The binder covered a mostly helical surface of a HEAT repeat domain-containing protein from the FCB group, where a patch of arginines and lysines lay alongside a tryptophan and a methionine. All structures and binding effects here were computed, not measured, and may be mistaken.

Target sequence: MLGRDELRTALRRNDHELIQSELKKHPALIRKIQRMLYDMDEEVRWGAARAFGYASLVFDEEKTRDLLRQLTWMINEESGNDCWFAPQAIGEIGRHKPELVKDFVGCLKEFRKYPDSKIQEGIDYALGILQEAGVNISDESG

Starting minibinder, 90 residues: SSLKEQFKQVAKEFKIYLRDLNKELGKPMSDKEVDDFFNLLEEPIAEGDGDLVEKLFVDTAAEFEKNPRVPGLLMKALNTVQEMLDEVEE

Computed backbone of the complex, before any changes:
Amino acid sequence: MLGRDELRTALRRNDHELIQSELKKHPALIRKIQRMLYDMDEEVRWGAARAFGYASLVFDEEKTRDLLRQLTWMINEESGNDCWFAPQAIGEIGRHKPELVKDFVGCLKEFRKYPDSKIQEGIDYALGILQEAGVNISDESG
Amino acid sequence: SSLKEQFKQVAKEFKIYLRDLNKELGKPMSDKEVDDFFNLLEEPIAEGDGDLVEKLFVDTAAEFEKNPRVPGLLMKALNTVQEMLDEVEE
């Protein structure tokens, strides 16, 4: 399994082939990637979010739904930065599996109501990806 | 072994952390619920079974979804215990 520094480098460089290969060999690597959503380096946080997209291509649908549920639970307005790039990771899964992530549009819209600009930015990023993929995000569910 | 003893130490430290986190957040879980949950976790942590630890956290978070503060607490705690387990293996 990739060590911390090797993983950070692969995420920052967006080395999608290495990340997917390592996730196939060591599915537990996704837990380390999840913690990198809180990394102090923004480029690492973006890399981690994209790597959730790659994980959706490696893992089966049931595992991917479990990851999506965990990411939504990480969004927590009371702790300020605890949700950091969890919304962006949901969006990146949606880039590859929009039909799966469409079931989460309702909760993304509820999270967007939180008065926290970082949460709102991340939610808008995720909804934007889904909209570009043809998912209906515009209904009046609130 | 020395590795097994380190994982047992992680379990002891994590118990304190979990209780402290729950208290800091205003006790979204009762003291009994925290203790019962840790009793499920203790052996998996002491054995370094990160996959079973994750499963127990996710299943418990789903059981408490009606109080959305509990899944959030559990994801924060899961991140911490996973980091502690990884540090033993590195």
């Amino acid at each position: 399994m990739l060590g911390r520094d090797e993983l950070r480098t692969a995420l920052r460089r967006n080395d999608h082939e290495l990340i997917q290969s390592e996730l196939k060999k060591h599915p537990a690597l996704i837990r380390k990637i999840q913690r990198m959503l809180y990394d102090m380096d923004e480029e690492v946080r973006w890399g981690a979010a994209r790597a959730f997209g790659y994980a959706s291509l490696v893992f089966d649908e049931e595992k991917t739904r479990d990851l999506l549920r965990q990411l939504t639970w990480m969004i927590n307005e009371e702790s300020g930065n605890d949700c950091w790039f969890a919304p962006q990771a949901i969006g990146e899964i949606g880039r590859h599996k929009p039909e799966l992530v469409k079931d989460f549009v309702g909760c993304l819209k509820e999270f967007r109501k939180y008065p926290d600009s970082k949460i709102q930015e991340g939610i808008d990023y995720a909804l934007g990806i889904l909209q570009e993929a043809g998912v209906n995000i515009s209904d009046e569910s609130g | 072994s020395s590795l097994k003893e380190q994982f047992k130490q992680v379990a002891k430290e994590f118990k304190i952390y979990l209780r402290d986190l729950n208290k800091e957040l205003g006790k979204p879980m009762s003291d009994k619920e925290v203790d019962d949950f840790f009793n499920l976790l203790e052996e998996p942590i002491a054995e370094g079974d990160g996959d079973l630890v994750e499963k127990l956290f996710v299943d418990t978070a789903a059981e408490f979804e009606k109080n959305p503060r509990v899944p959030g607490l559990l994801m924060k705690a899961l991140n911490t215990v996973q980091e502690m387990l990884d540090e033993v293996e590195e």

The binder engaged mainly through its third and fourth helices. Its Val58, Ala61, Ala62, Pro71 and Met75 surrounded target Trp73, while its Asp51, Glu54 and Asp86 formed salt bridges with the basic patch, which included target Arg31, Arg35 and Lys63.

In round 1, the binder bearing lysine in place of both Arg69 and Asp86 was predicted to stick to the target far worse than the starting design. The original residues had formed salt bridges with target Glu78 and Arg35, respectively. No reliable pose emerged, so repulsion between binder Lys86 and the basic patch remained an inference.

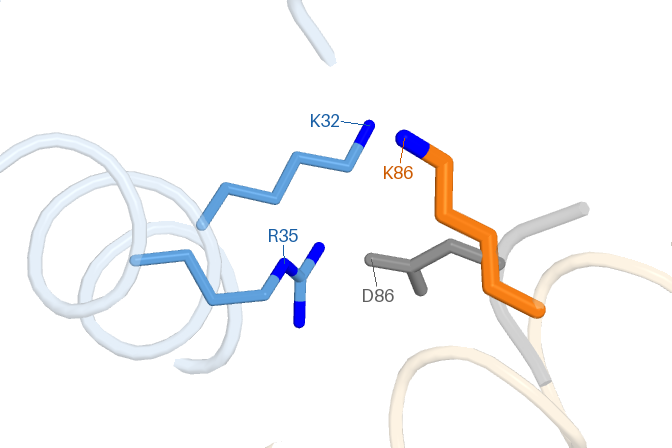
Lysine in place of Asp86 near target Lys32 and Arg35, with the old side chain gray, the new one orange and target residues blue. In every panel, a dashed line is a polar contact in that particular model; some don't hold up in repeat predictions, and the text doesn't count them.

In round 2, with lysine in place of Glu65 and glutamate in place of Arg69, the binder likely ranked far below the starting design. Binder Glu65 had hydrogen-bonded to target Trp73. The variant could not be placed with confidence, but an acid at position 69 would plausibly repel target Glu78, the former salt-bridge partner.

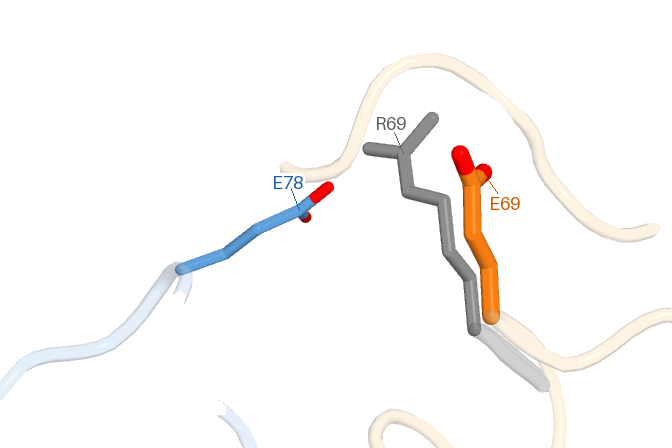
Glutamate in place of Arg69, laid onto the earlier pose, with target Glu78.

For the round 3 binder, carrying glutamine in place of Pro71 and histidine in place of Gln82, predicted association was strongly favored over the starting design. Gln71 still lay against target Trp73, and His82 against target Arg31, although a hydrogen bond to target Arg35 and binder Glu54's packing against Arg31 disappeared. These contacts did not explain the gain; removing proline may have steadied the fourth helix. Both substitutions were kept.

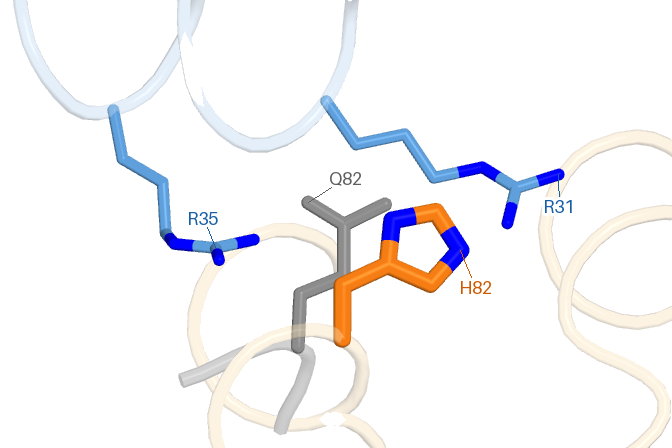
Histidine in place of Gln82, with target Arg31 and Arg35.

Round 4, lysine in place of Glu83 and serine in place of Asp86: predicted binding was far looser than for the best design so far. Both acids had contacted target Arg35, and no dependable pose remained. Removing two negative charges and adding a positive one probably suited the basic patch poorly.

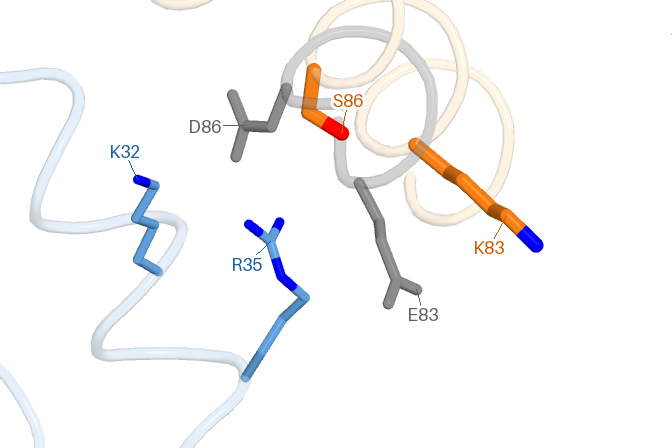
Lysine in place of Glu83 and serine in place of Asp86, with target Lys32 and Arg35.

When round 5 introduced valine in place of Gln71 and phenylalanine in place of Asn79, the modelled complex was much weaker. Val71 still met target Trp73. Phe79 traded a hydrogen bond to target Gln34 for packing across target Gln34, Arg35, Tyr38 and Met74, and binder Lys55 gained a salt bridge to target Glu62. The richer contacts left the loss unexplained, though valine's low helix propensity or the ring's bulk could have contributed.

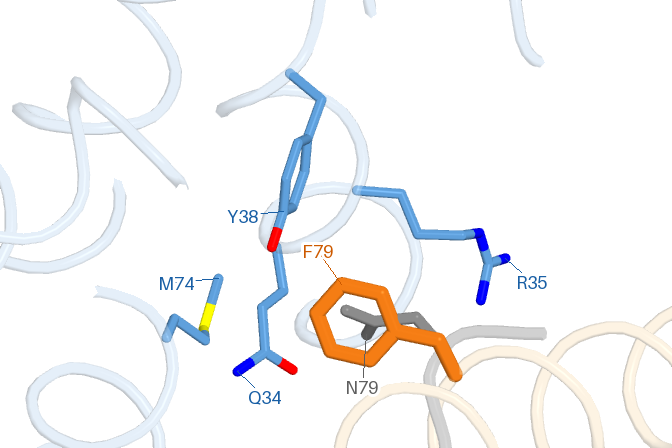
Phenylalanine in place of Asn79, with target Gln34, Arg35, Tyr38 and Met74.

In round 6, valine in place of Met75 and aspartate in place of Glu83 were flagged for a large predicted affinity loss. Met75 had spanned target Gln70, Trp73 and Met74, while Glu83 had rested against target Arg35. The shorter side chains perhaps could not reach, but there was no trustworthy pose to check.

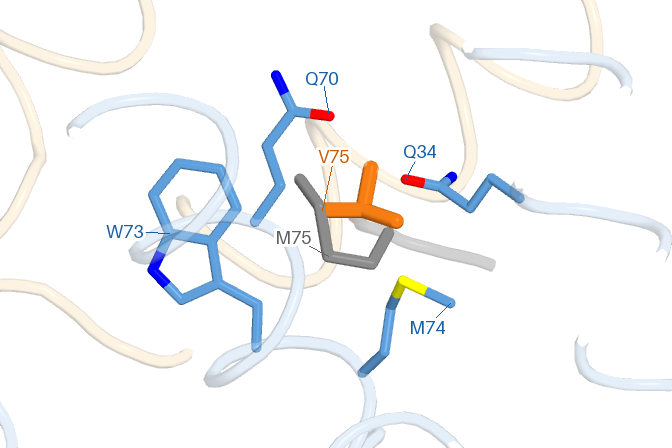
Valine in place of Met75, with target Gln34, Gln70, Trp73 and Met74.

The round 7 binder, bearing leucine in place of Asn79 and aspartate in place of Glu90, was predicted to stick better than the best design so far. Leu79 gave up the hydrogen bond to target Gln34 but nestled against target Gln34, Arg35 and Tyr38. Asp90 preserved a salt bridge to target Lys32. Nonpolar packing seemed the likelier cause, though neither substitution was tested alone. Both were carried forward.

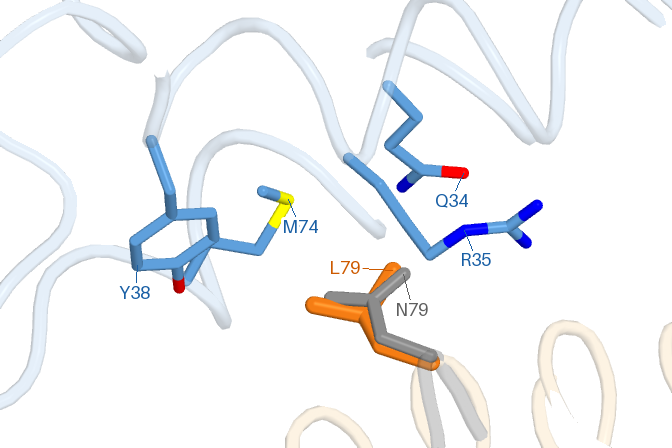
Leucine in place of Asn79, with target Gln34, Arg35, Tyr38 and Met74.

With leucine in place of Phe37 and methionine in place of Leu78, the round 8 binder likely ranked above the best design so far. Position 37, in the second helix, had no lasting target contact before or after. Met78 only grazed target Gln34 and Gln70, where leucine had grazed Gln70. The contacts explained little, leaving internal packing as one possibility. Both substitutions stayed.

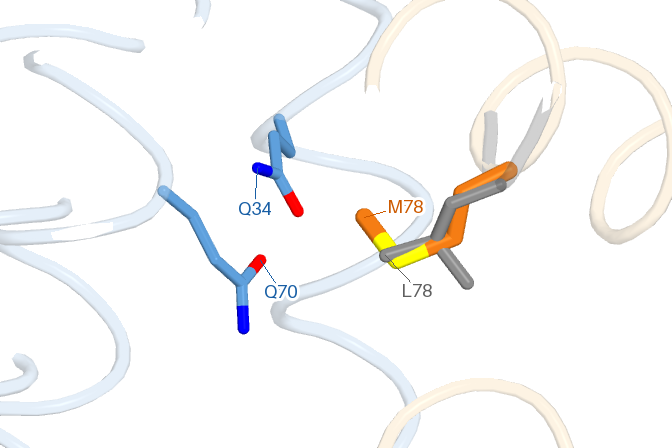
Methionine in place of Leu78, with target Gln34 and Gln70.

For the round 9 binder, carrying glycine in place of Ala61 and tryptophan in place of Arg69, computed association was strongly disfavored relative to the best design so far. The two positions lost their respective contacts with target Trp73 and Glu78. The pose moved: binder Asp51 left target Arg31 for His26 and Pro27, and binder Glu54 and Val58 let go of target Gln70.

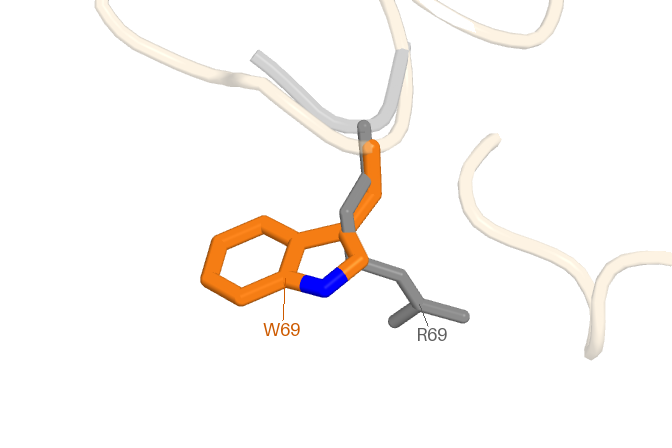
Tryptophan in place of Arg69, with the old binder laid onto the new pose and no target residue near enough to draw.

Round 10, glycine in place of Ala61 and tyrosine in place of Leu79: expected binding was far looser than for the best design so far. Gly61 again lost target Trp73, Tyr79 retained only target Gln34, and the pose moved as in round 9. The shared glycine was the natural suspect, since it removes a packing methyl group and tends to loosen helices, but it was never isolated.

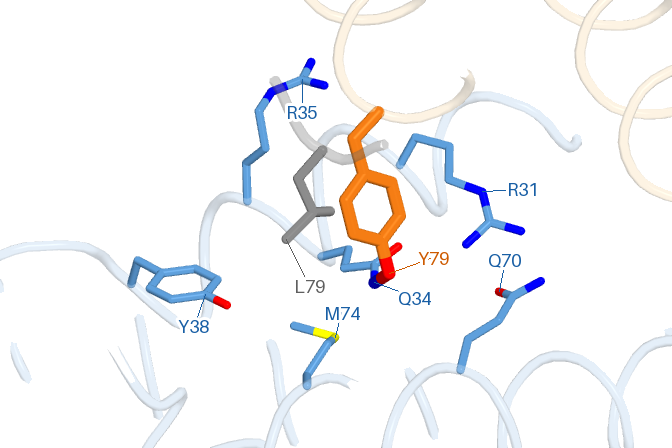
Tyrosine in place of Leu79, with target residues including Gln34, Arg35 and Tyr38.

When round 11 introduced serine in place of Leu25 and glutamine in place of Leu79, the predicted complex was weaker. Position 25 lost its contact with target Ser79, while Gln79 hydrogen-bonded to target Gln34 and Tyr38. Binder Asp90 lost target Lys32, and binder Glu54 approached the like-charged target Asp66. The new hydrogen bonds apparently did not repay these costs.

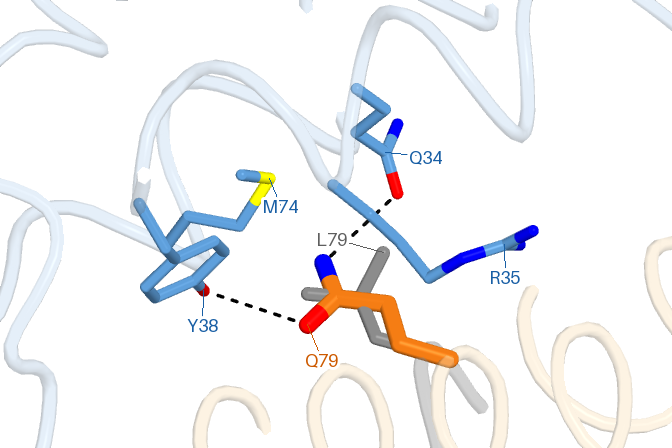
Glutamine in place of Leu79, with target Gln34, Arg35, Tyr38 and Met74.

In round 12, tyrosine in place of Gly50 and glutamate in place of Asp86 drew a flag for a large computed affinity loss. Tyr50 leaned on target Arg31, which glycine had only skimmed. Glu86 kept the salt bridge to target Arg35 and reached target Lys32, which lost its bridge to binder Asp90. The added bulk may have disturbed the charge pairing.

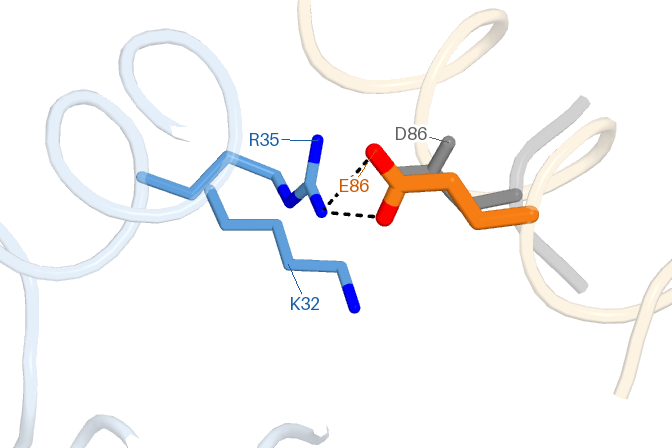
Glutamate in place of Asp86, with target Lys32 and Arg35.

The round 13 binder, bearing phenylalanine in place of Val58 and tryptophan in place of His82, was expected to stick far worse than the best design so far. Phe58 kept target Gln70 and Trp73, Trp82 spread from target Arg31 to Ala28 and Lys32, and binder Glu83 gained a bridge to target Arg35. However, binder Asp51, Glu54 and Leu79 lost their links to target Arg31, Gln70 and Tyr38, respectively, suggesting that the rings crowded the interface.

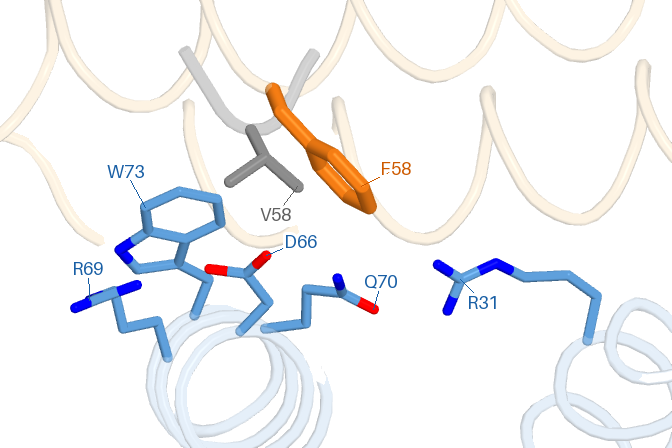
Phenylalanine in place of Val58, with target residues including Gln70 and Trp73.

With glycine in place of Glu54 and arginine in place of Pro68, the round 14 binder likely ranked below the best design so far. Gly54 gave up salt bridges to target Arg31 and Lys63 and a hydrogen bond to target Gln70. Arg68 kept a backbone hydrogen bond to target Asn76, bonded to the backbone of target Thr72 and Ile75, and met target Phe111, seemingly too little compensation.

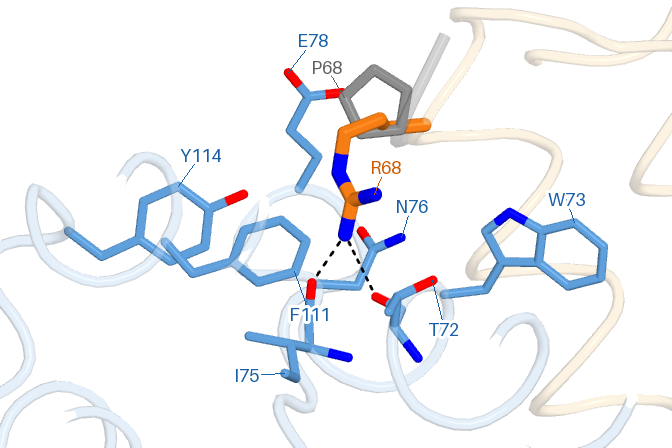
Arginine in place of Pro68, with target residues including Thr72, Ile75, Asn76 and Phe111.

For the round 15 binder, carrying lysine in place of Gly72 and asparagine in place of Asp90, modelled association was strongly disfavored relative to the best design so far. Gly72 had brushed target Trp73 and Asn76, whereas Lys72 brushed target Glu77 and Glu78. Neutral Asn90 lost the bridge to target Lys32. The binder slid, losing links to target Arg31 and Gln70, perhaps because position 72 had little room.

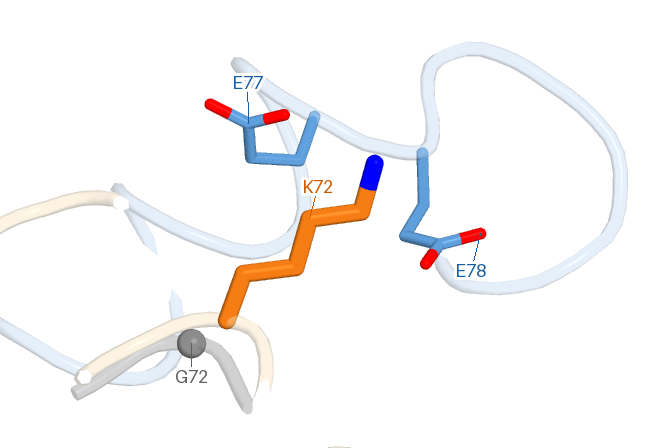
Lysine in place of Gly72 near target Glu77 and Glu78, with the old binder laid onto the new pose.

Round 16, threonine in place of Gly72 and glutamine in place of Asp86: predicted binding was far looser than for the best design so far. Thr72 scarcely met target Trp73, and Gln86 lay against target Lys32 with only a hydrogen bond replacing the salt bridge to target Arg35. The binder slid as in round 15, again suggesting tight space at position 72, although both variants had also lost an acid.

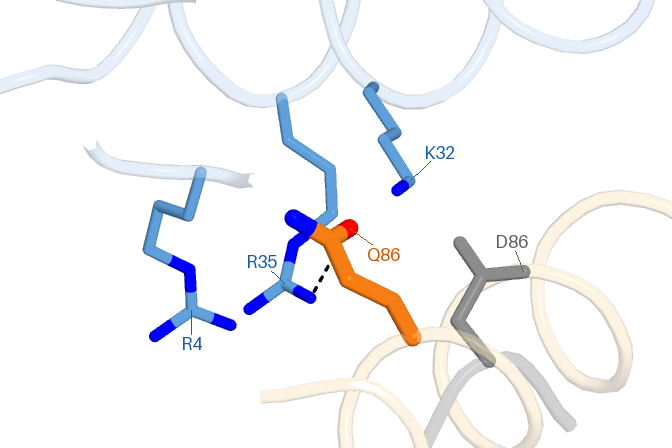
Glutamine in place of Asp86, with target Arg4, Lys32 and Arg35.

When round 17 introduced histidine in place of Arg69 and methionine in place of Gln71, the computed complex was much weaker. His69 lost arginine's packing against target Glu78 and merely skimmed target Ser79. Met71 stayed on target Trp73, but binder Ala62 came away from that ring. Either loss could have mattered.

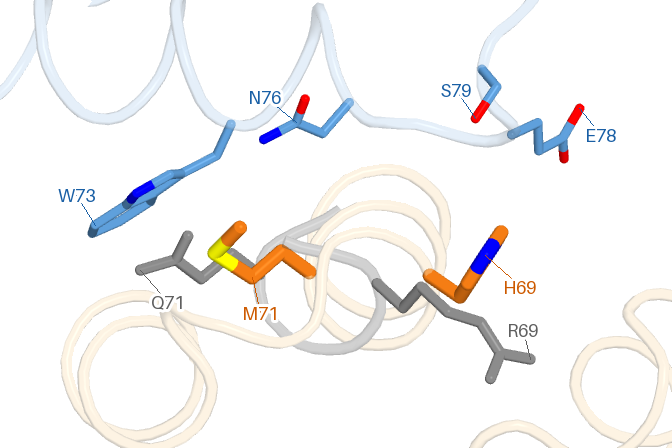
Histidine in place of Arg69 and methionine in place of Gln71, with target Trp73, Asn76, Glu78 and Ser79.

The best design overall came from round 8 and carried Leu37, Gln71, Met78, Leu79, His82 and Asp90. It was predicted to bind far better than the starting design, with a confidently modelled interface.

Final sequence: SSLKEQFKQVAKEFKIYLRDLNKELGKPMSDKEVDDLFNLLEEPIAEGDGDLVEKLFVDTAAEFEKNPRVQGLLMKAMLTVHEMLDEVED

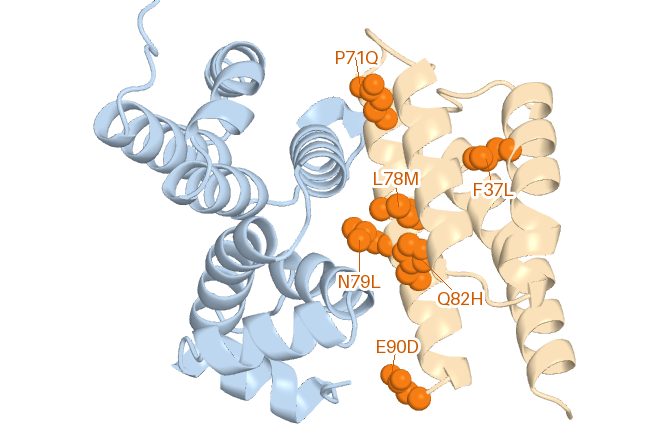
The final complex, with the target pale blue, the binder pale orange and side chains differing from the start as orange spheres.

Taken together, the predictions favored a close fit around target Trp73, made by the binder's small Val58, Ala61 and Ala62 and longer Gln71 and Met75, with glycine at 72. They favored acids facing the basic patch: binder Asp51 and Glu54 for target Arg31 and Lys63, Asp86 for target Arg35 with Glu83 alongside, and Asp90 for target Lys32. The preferred binder also set a medium-sized aliphatic Leu79 against target Tyr38, His82 against target Arg31 and a long Arg69 against target Glu78, while Leu37 and Met78 arrived with a gain despite little contact.

The predictions disfavored variants that removed those acids, shortened Ala61 or Met75, enlarged Gly72, replaced binder Arg69 or Asp86, or put large aromatic rings at binder positions 50, 58, 79 or 82. Added contacts did not reliably help, especially when existing salt bridges were lost. Because substitutions came in pairs, each single-position preference remained an inference.